User: My antibody Fv covers a patch of helices and loops, part acidic and part hydrophobic, on the chemotaxis phosphatase CheX from unclassified Lachnospiraceae.

The target, possibly one domain of the protein, is: MANSDIYVAELTSNLRKFVDDSVTERPTYISPDIPSGCYISQNITGDYNAVSAIYGDKEALRQFSVNYAKMELEEYSEVVDELASDFLNLHNGLFVVRLSREFSTESSLDPPMFDPDKAVSAENRTIHMIPYDFSFGSLVFVLIE

The starting design is: VH: DVQLQESGPSLVKPSQTLSLTCSVTGDTRSLSLISWIRKFPGNRLEYMGYVYNDRRAYYNPSLKSRISITRDTSKNQYYLDLNSVTTEDTATYYCANVFLNYWGQGTLVTVSA VL: DIVLTQSPATLSVTPGNSVSLSCRASQSVDDRVHWYQQKSHESPRLLIKFAFVLLSGIPSRFSGSGSGTDFTLSINSVETEDFGMYFCQQNYKKTFTFGGGTKLEIK

Structure prediction before any mutation:
């Protein structure tokens, strides 16, 4: 089972548990480019190296963060990005634990980032696009490995 | 790194307003939402509320009639006002980020005549 | 209000032994329980979120379990730096509450 397949399996499970139990995944695909405006991310380093990111419409991100954090957020703001990046940290933490159990690997997580001025870079790596349909809209997760 | 620091008076008289400031320094990515928490003598922690923009805050229902949490983004400062204090408000007051994984050092406030 | 009851209030342990700290909620909070450590003269430090998710940088001797109303923080082979107060906290709905704490002290 490829690391990207494990990543998607964990992601679907974590999204259903922590955000929206009705979420459906769409087929993962490879993209030649990272979408413009993709800046909510986290680096995974160590035995497995990748960039994990989330991208999508601001209103969908707002509702995503409301569901995840259970906070009153009536409008988009930078706090929405911070909350979405924390979900990445949660998911990526569970993911690297699963890799450790299955493959005896050791990986670390850098602090999540959500600075709009510091967009994610692929650096000649493979860009997996992992789209999801939520009850409130669609978001795309990005895995660069 | 992010650093949070509480400041304000260490002694407040009953019936007055307790006013504290949380100053946030370091990586600007961490400035979007600040919470206030207090620890009473006897080690009981109470979540007080948060502010996420200039007009929107969440307050613990037990404090809602007395509390105001505000921010000044130009100064990277967050403010706690607690009106009509009594000796039961004596506590160490902390500011922290939304996920409570970055905390200030805390400031002890004593309410006494 | 959701009340979190921690037990025991104080737990004495010899370094090297393992311990479990209990947090019980007055109603179901699913897995929305988080664990904090507070050492003397320090601020609280988040150890575990969502009952079982260990934060980056926290030693693997810490683990969490439980769901619904009964939650446990376990420390395998306690070290001298682990002594201090431990708090659970819930945020299942918009109400945020903490448990009364367990003091972990040297036997």
């Amino acid at each position: 089972m490829a690391n990207s397949d494990i990543y998607v399996a964990e992601l679907t499970s974590n999204l259903r548990k922590f955000v929206d139990d009705s979420v459906t995944e769409r087929p993962t695909y490879i993209s030649p480019d990272i979408p413009s405006g993709c800046y909510i991310s986290q680096n995974i380093t160590g035995d497995y190296n990748a960039v994990s990111a989330i991208y999508g419409d601001k209103e969908a991100l707002r509702q995503f963060s409301v569901n995840y954090a259970k906070m009153e957020l009536e409008e988009y703001s930078e706090v929405v990005d911070e909350l979405a990046s924390d979900f990445l940290n949660l998911h990526n933490g569970l993911f690297v634990v699963r890799l450790s159990r299955e493959f005896s690997t050791e990986s670390s997580l850098d602090p999540p980032m959500f600075d709009p001025d510091k967009a994610v870079s692929a650096e000649n790596r493979t860009i997996h696009m992992i789209p999801y349909d939520f009850s409130f809209g669609s978001l795309v997760f990005v895995l660069i490995e | 790194d992010v650093q949070l620091q509480e400041s304000g008076p260490s002694l407040v008289k009953p019936s007055q307003t307790l006013s504290l400031t949380c100053s946030v320094t370091g990586d600007t990515r961490s400035l979007s939402l600040i919470s206030w928490i207090r620890k009473f003598p006897g080690n009981r922690l109470e979540y007080m509320g948060y502010v996420y923009n200039d007009r929107r805050a969440y307050y613990n229902p037990s404090l809602k009639s007395r509390i105001s949490i505000t921010r000044d983004t130009s100064k990277n400062q967050y403010y706690l006002d607690l009106n009509s204090v009594t000796t039961e408000d004596t506590a160490t007051y902390y500011c922290a980020n939304v996920f409570l994984n970055y905390w200030g050092q805390g400031t002890l406030v004593t309410v006494s005549a | 209000d959701i009340v979190l009851t921690q037990s025991p209030a104080t737990l004495s342990v010899t370094p090297g032994n393992s311990v479990s700290l209990s947090c019980r909620a007055s109603q179901s909070v699913d897995d929305r329980v988080h664990w904090y450590q507070q050492k003397s003269h320090e601020s609280p430090r988040l150890l575990i979120k969502f009952a079982f998710v260990l934060l980056s940088g926290i030693p693997s001797r810490f683990s969490g379990s439980g769901s619904g109303t009964d939650f446990t923080l376990s420390i395998n082979s306690v070290e001298t730096e682990d002594f201090g107060m431990y708090f659970c906290q819930q945020n299942y709905k918009k109400t945020f509450t903490f448990g009364g704490g367990t003091k972990l002290e040297i036997k």

Model: The structures here are models, and every effect on binding is computed from them rather than measured. H: and L: mark the antibody's heavy and light chains, each numbered sequentially, and unprefixed residues belong to CheX. Each candidate is built on and compared with the reference, the best design so far.

User: H:Y50D replaces a CDR-H2 tyrosine that lies against Met71 and hydrogen-bonds to the Glu72 backbone. Does binding improve over the reference?

Model: No, predicted binding declines sharply, and the substitution is dropped. The antibody cannot be placed reliably, so the new contacts are unknown. Plausibly, aspartate is too short to replace the ring and is unwelcome beside an acidic loop.

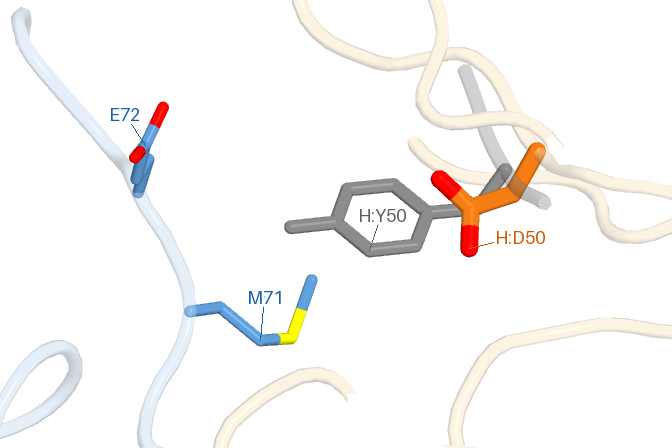
H:Y50D is shown with Met71 and Glu72, with the old side chain gray, the new one orange and target residues blue. These views use one predicted model apiece and draw its polar contacts as dashes; some don't hold up in repeat predictions, and the text doesn't count them.

User: In CDR-L1, L:Arg32 hydrogen-bonds to the backbones of Phe18 and Tyr68 and rests against the similarly charged Lys70. Is binding preserved with L:R32I?

Model: Yes, it is essentially preserved in the prediction, and the reference stands. Isoleucine still touches Lys70, but the hydrogen bonds go, and H:Phe99 loses Tyr68. Relief from charge repulsion, together with nonpolar contact along the lysine, may offset those losses.

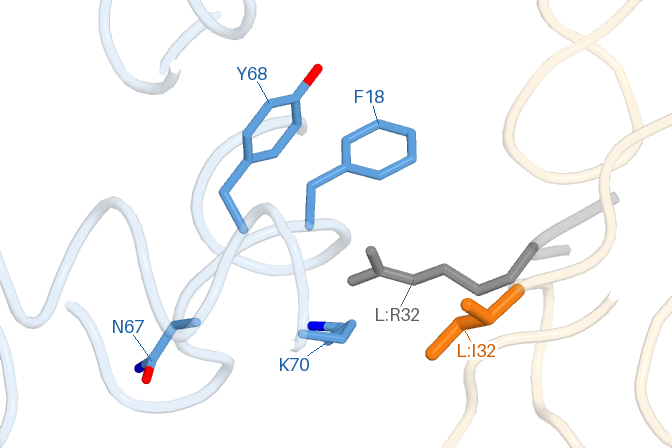
L:R32I is shown with Phe18, Asn67, Tyr68 and Lys70.

User: H:Val98 in CDR-H3 contacts Met71 and Leu83. How would you describe the impact of H:V98A?

Model: Strongly positive, according to the prediction, so this candidate becomes the reference. Alanine keeps only Met71, and H:Ser32 loses its hydrogen bond to Glu82. These losses don't explain the gain, though the branched valine may crowd this spot.

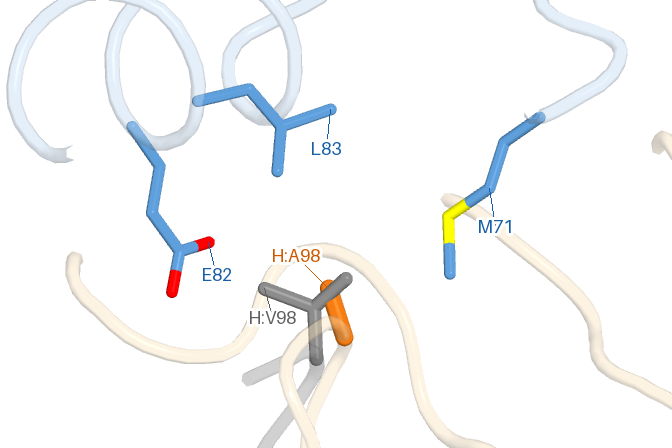
H:V98A is shown with Met71, Glu82 and Leu83.

User: H:Y50F removes the hydroxyl from the tyrosine that meets Met71 and the Glu72 backbone. Rate it as positive, negative or null for affinity.

Model: Negative, by a large predicted margin, so tyrosine stays. Phenylalanine retains Met71 but cannot bond to Glu72. Elsewhere, H:Ser32 regains its bond to Glu82, while H:Ala98 loses its packing with Met71 and L:Asp31 with Lys17. Since the ring survives, the missing hydrogen bond is the likeliest cause.

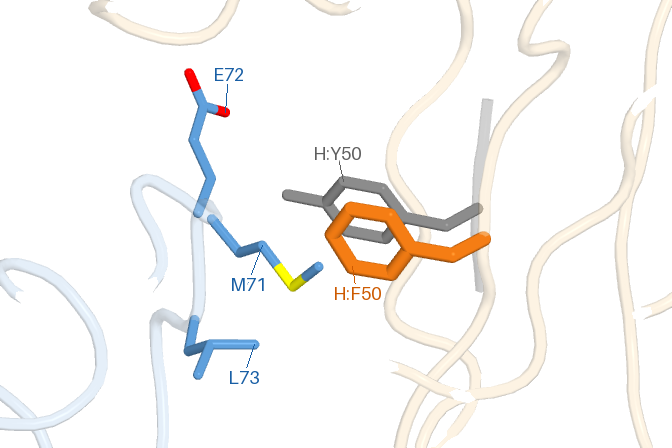
H:Y50F is shown with Met71, Glu72 and Leu73.

User: L:Arg32, still beside Lys70, now bonds to the backbones of Phe18, Asn67 and Tyr68. Say whether L:R32Q raises binding.

Model: It doesn't; it lowers predicted binding, and arginine stays. Glutamine touches Lys70 without making those bonds. L:Asn91 gains a bond to the Ala69 backbone, but L:Asp31 loses its packing with Lys17 and L:Phe96 with Met71. Isoleucine also gives up backbone bonds, without penalty in the earlier reference, so perhaps polar glutamine compensates less well.

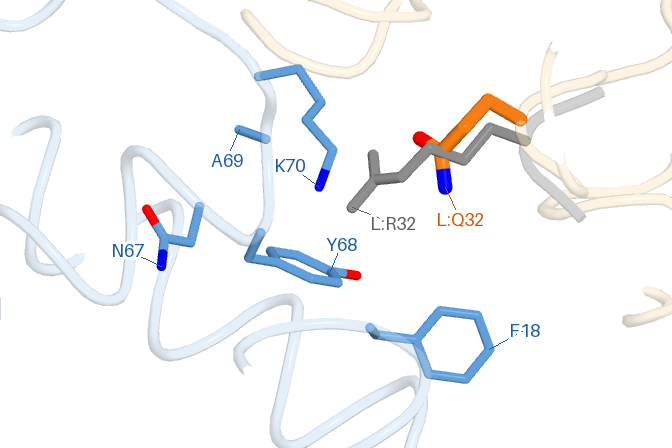
L:R32Q is shown with Phe18, Asn67, Tyr68, Ala69 and Lys70.

User: L:V53M lengthens a CDR-L2 residue that sits against Leu90. Does this version bind better than the reference?

Model: No, modelled binding is on a par, and valine remains. Methionine reaches Asn89 as well as Leu90, while H:Phe99 trades Tyr68 for Glu82. The added contact may only repay the cost of ordering a flexible side chain.

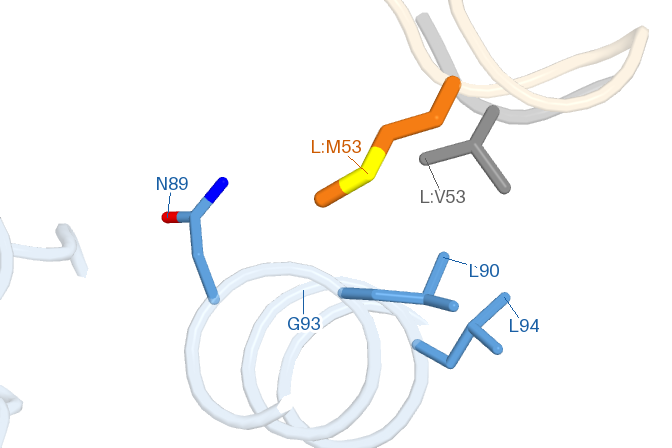
L:V53M is shown with the target's Asn89, Leu90, Gly93 and Leu94.

User: H:Phe99 in CDR-H3 touches Tyr68, Ala69, Leu83 and Asp86. Is binding preserved with H:F99L?

Model: Preserved and improved, the prediction says, and the substitution joins H:V98A in the reference. Leucine keeps only Leu83 and Asp86, and H:Ala98 no longer meets Met71. The contacts alone don't account for this, but a smaller hydrophobic group may settle more easily against the helix.

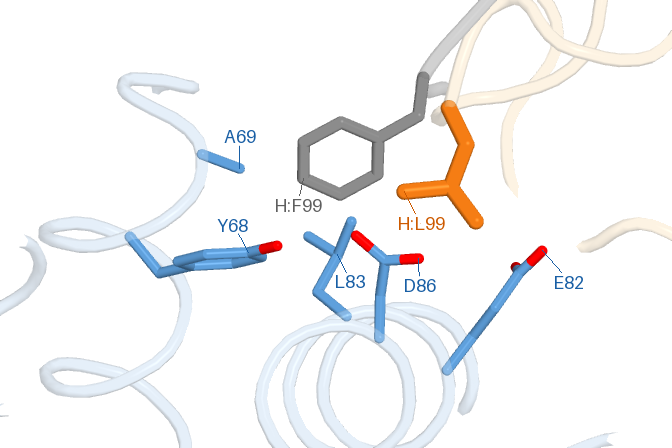
H:F99L is shown with Tyr68, Ala69, Glu82, Leu83 and Asp86.

User: H:Arg56 in CDR-H2 forms salt bridges with Glu74 and Glu75. What is the impact of H:R56K?

Model: Negligible for predicted binding, so arginine is retained. Lysine bridges to Glu74 and merely touches Glu75, while H:Ser32 loses its packing with Val79. A positive charge near this acidic pair seems to serve about equally well in either form.

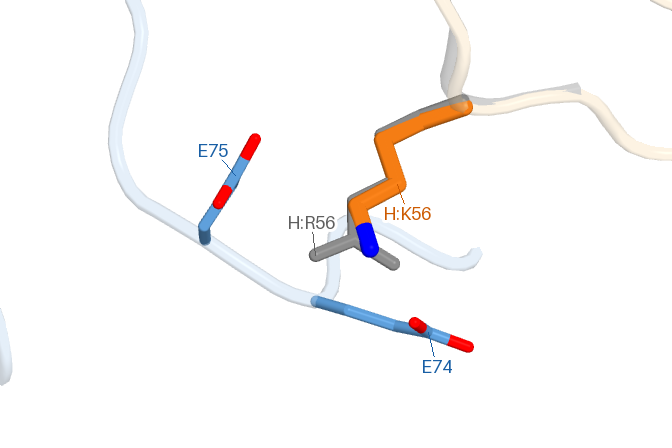
H:R56K is shown with Glu74 and Glu75.

User: H:Asn53, also in CDR-H2, hydrogen-bonds to Glu75 and Ser77. How do you rate H:N53H for affinity?

Model: Strongly negative, as computed, and the candidate is set aside. Histidine bonds to and rests against Glu78 instead. Light-chain packing shifts too: L:Phe52 moves from the target's Leu94 to Lys17, L:Asp31 fits less closely against Lys17, and L:Phe96 leaves Lys70. The bulkier ring probably cannot fit asparagine's place and displaces the antibody.

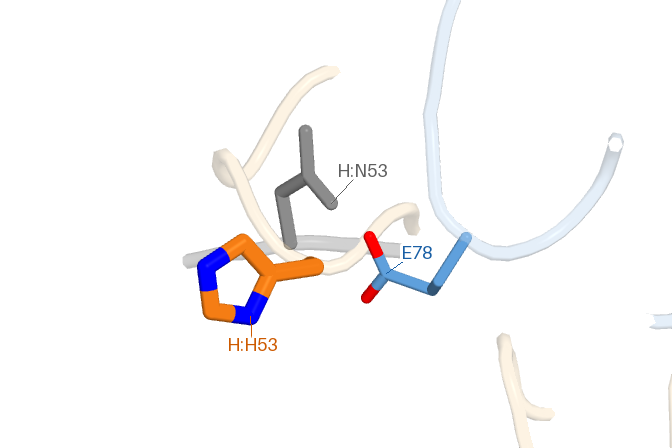
H:N53H is shown with Glu78, with the old binder superimposed on the new pose.

User: L:Phe50 in CDR-L2 nestles among Phe18, Tyr68 and Leu90. Does L:F50L raise binding?

Model: It doesn't; expected binding falls, and phenylalanine stays. Leucine holds Phe18 and Leu90 but misses Tyr68. Although L:Asn91 gains a bond to the Ala69 backbone, other residues lose packing with Phe114, Lys17 and Lys70. Spanning this hydrophobic cluster seems to take an aromatic ring.

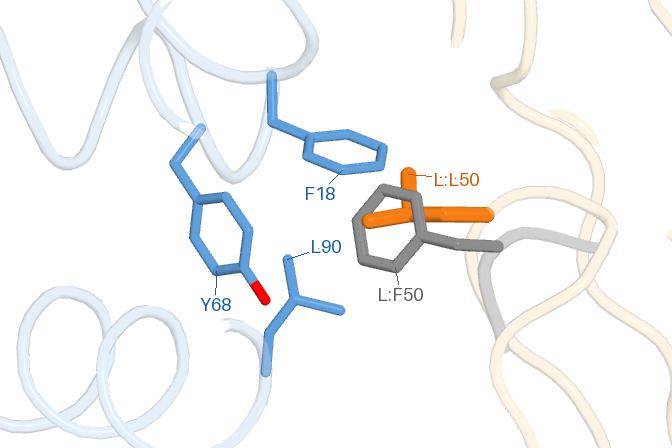
L:F50L is shown with Phe18, Tyr68 and Leu90.

User: L:Lys94 in CDR-L3 pairs with Glu72 in the starting design but touches only Met71 in the reference. Does L:K94L improve binding?

Model: Yes, predicted binding improves, and the substitution is carried forward. Leucine lies against both Met71 and Glu72. Farther away, H:Arg29 picks up Pro116 and H:Ser32 loses packing with Val79. With the lysine's salt bridge already absent, a nonpolar side chain probably covers this loop better.

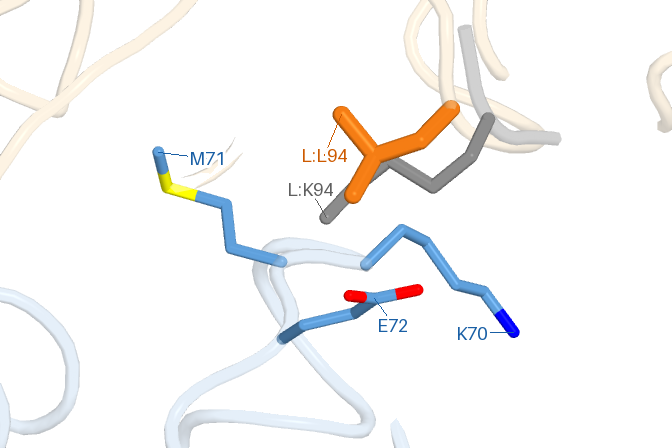
L:K94L is shown with Lys70, Met71 and Glu72.

User: L:F50I puts isoleucine where the ring meets Phe18, Tyr68 and Leu90. Is binding preserved?

Model: No, it is predicted to be reduced, so the reference holds. Like leucine, isoleucine keeps Phe18 and Leu90 without reaching Tyr68, and H:Arg29 loses Phe114 and Pro116. This again suggests that hydrophobicity alone cannot replace the ring's reach and shape.

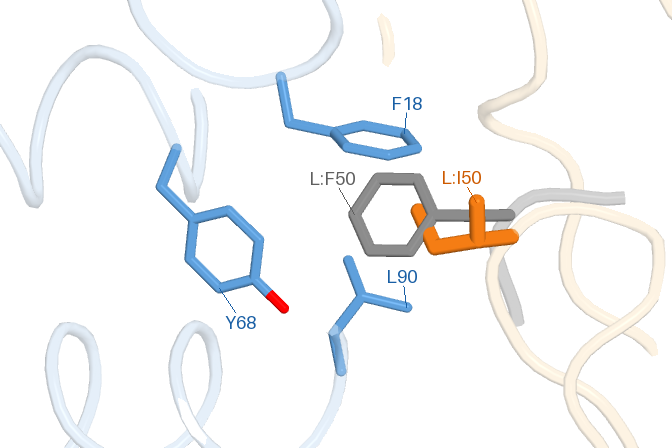
L:F50I is shown with Phe18, Tyr68 and Leu90.

User: L:Leu94 now covers Met71 and Glu72. How would you describe the impact of L:L94E?

Model: Negative for computed binding, and leucine is kept. Glutamate gives up that packing and puts its charge near Glu72, where repulsion is likely. The heavy chain also rearranges: H:Ser32 and H:Tyr52 gain bonds to Ser77, while H:Ser32 loses its bond to the Val79 backbone and H:Arg29 leaves Phe114 and Pro116.

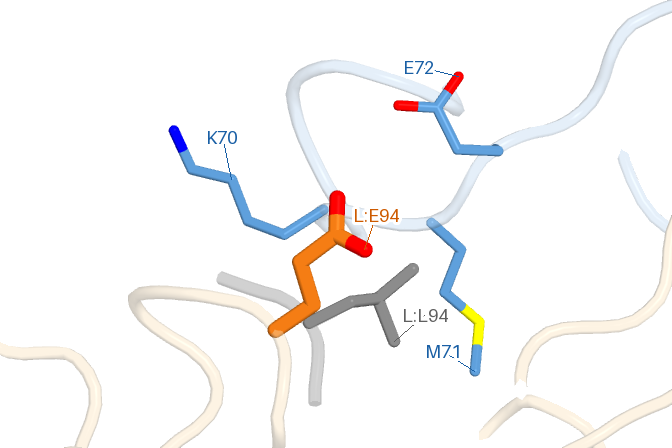
L:L94E is shown with Lys70, Met71 and Glu72.

User: H:Tyr50 still contacts Met71 and bonds to the Glu72 backbone. Rate H:Y50I for affinity.

Model: Negative, with a large predicted loss, so the reference is unchanged. Isoleucine touches Met71 but offers no hydrogen bond. L:Val53 gains the target's Leu94, while H:Arg29 loses Phe114 and Pro116 and H:Ser32 loses its bond to Val79. Taken with aspartate and phenylalanine, this suggests that the site needs a hydroxyl held at tyrosine's length.

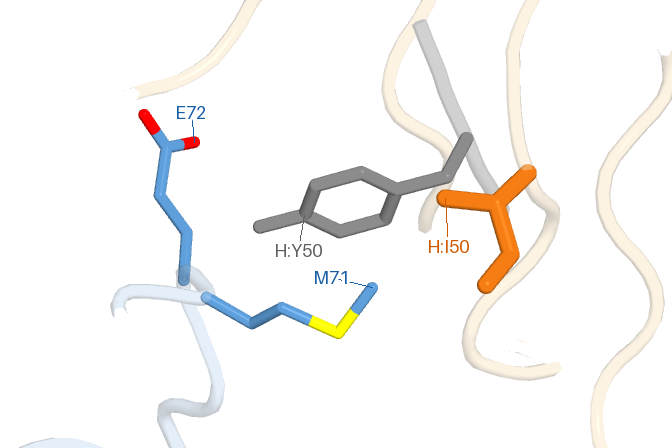
H:Y50I is shown with Met71 and Glu72.

User: Which design comes out best overall?

Model: The candidate with H:V98A+H:F99L+L:K94L, which has a confidently modelled interface and is predicted to bind far better than the start.

Its sequence is: VH: DVQLQESGPSLVKPSQTLSLTCSVTGDTRSLSLISWIRKFPGNRLEYMGYVYNDRRAYYNPSLKSRISITRDTSKNQYYLDLNSVTTEDTATYYCANALLNYWGQGTLVTVSA VL: DIVLTQSPATLSVTPGNSVSLSCRASQSVDDRVHWYQQKSHESPRLLIKFAFVLLSGIPSRFSGSGSGTDFTLSINSVETEDFGMYFCQQNYKLTFTFGGGTKLEIK

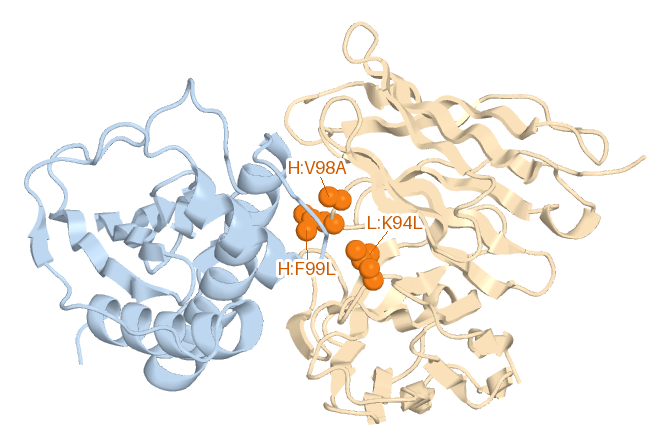
The whole final complex is shown with CheX pale blue, the antibody pale orange and the side chains of H:V98A+H:F99L+L:K94L as orange spheres.

User: What does this target want from a binder?

Model: The predictions favor precise hydrogen bonding along the loop from Lys70 to Ser77, above all from H:Tyr50 to the Glu72 backbone and from H:Asn53 to Glu75 and Ser77. They also favor aromatic L:Phe50 across Phe18, Tyr68 and Leu90, the smaller H:Ala98 and H:Leu99 in CDR-H3, and nonpolar L:Leu94 over Met71 and Glu72.

There is latitude for arginine or lysine at H:56, valine or methionine at L:53, and arginine or isoleucine at L:32. The modelled interface also includes H:Tyr52 bonded to the Glu74 backbone and salt bridges from H:Arg29 to Glu78, L:Asp31 to Lys17 and L:Lys49 to Asp86, though no substitution tests them.

The predictions argue against replacing H:Tyr50, and against histidine at H:53, aliphatic residues at L:50, glutamine at L:32 and a negative charge beside Glu72.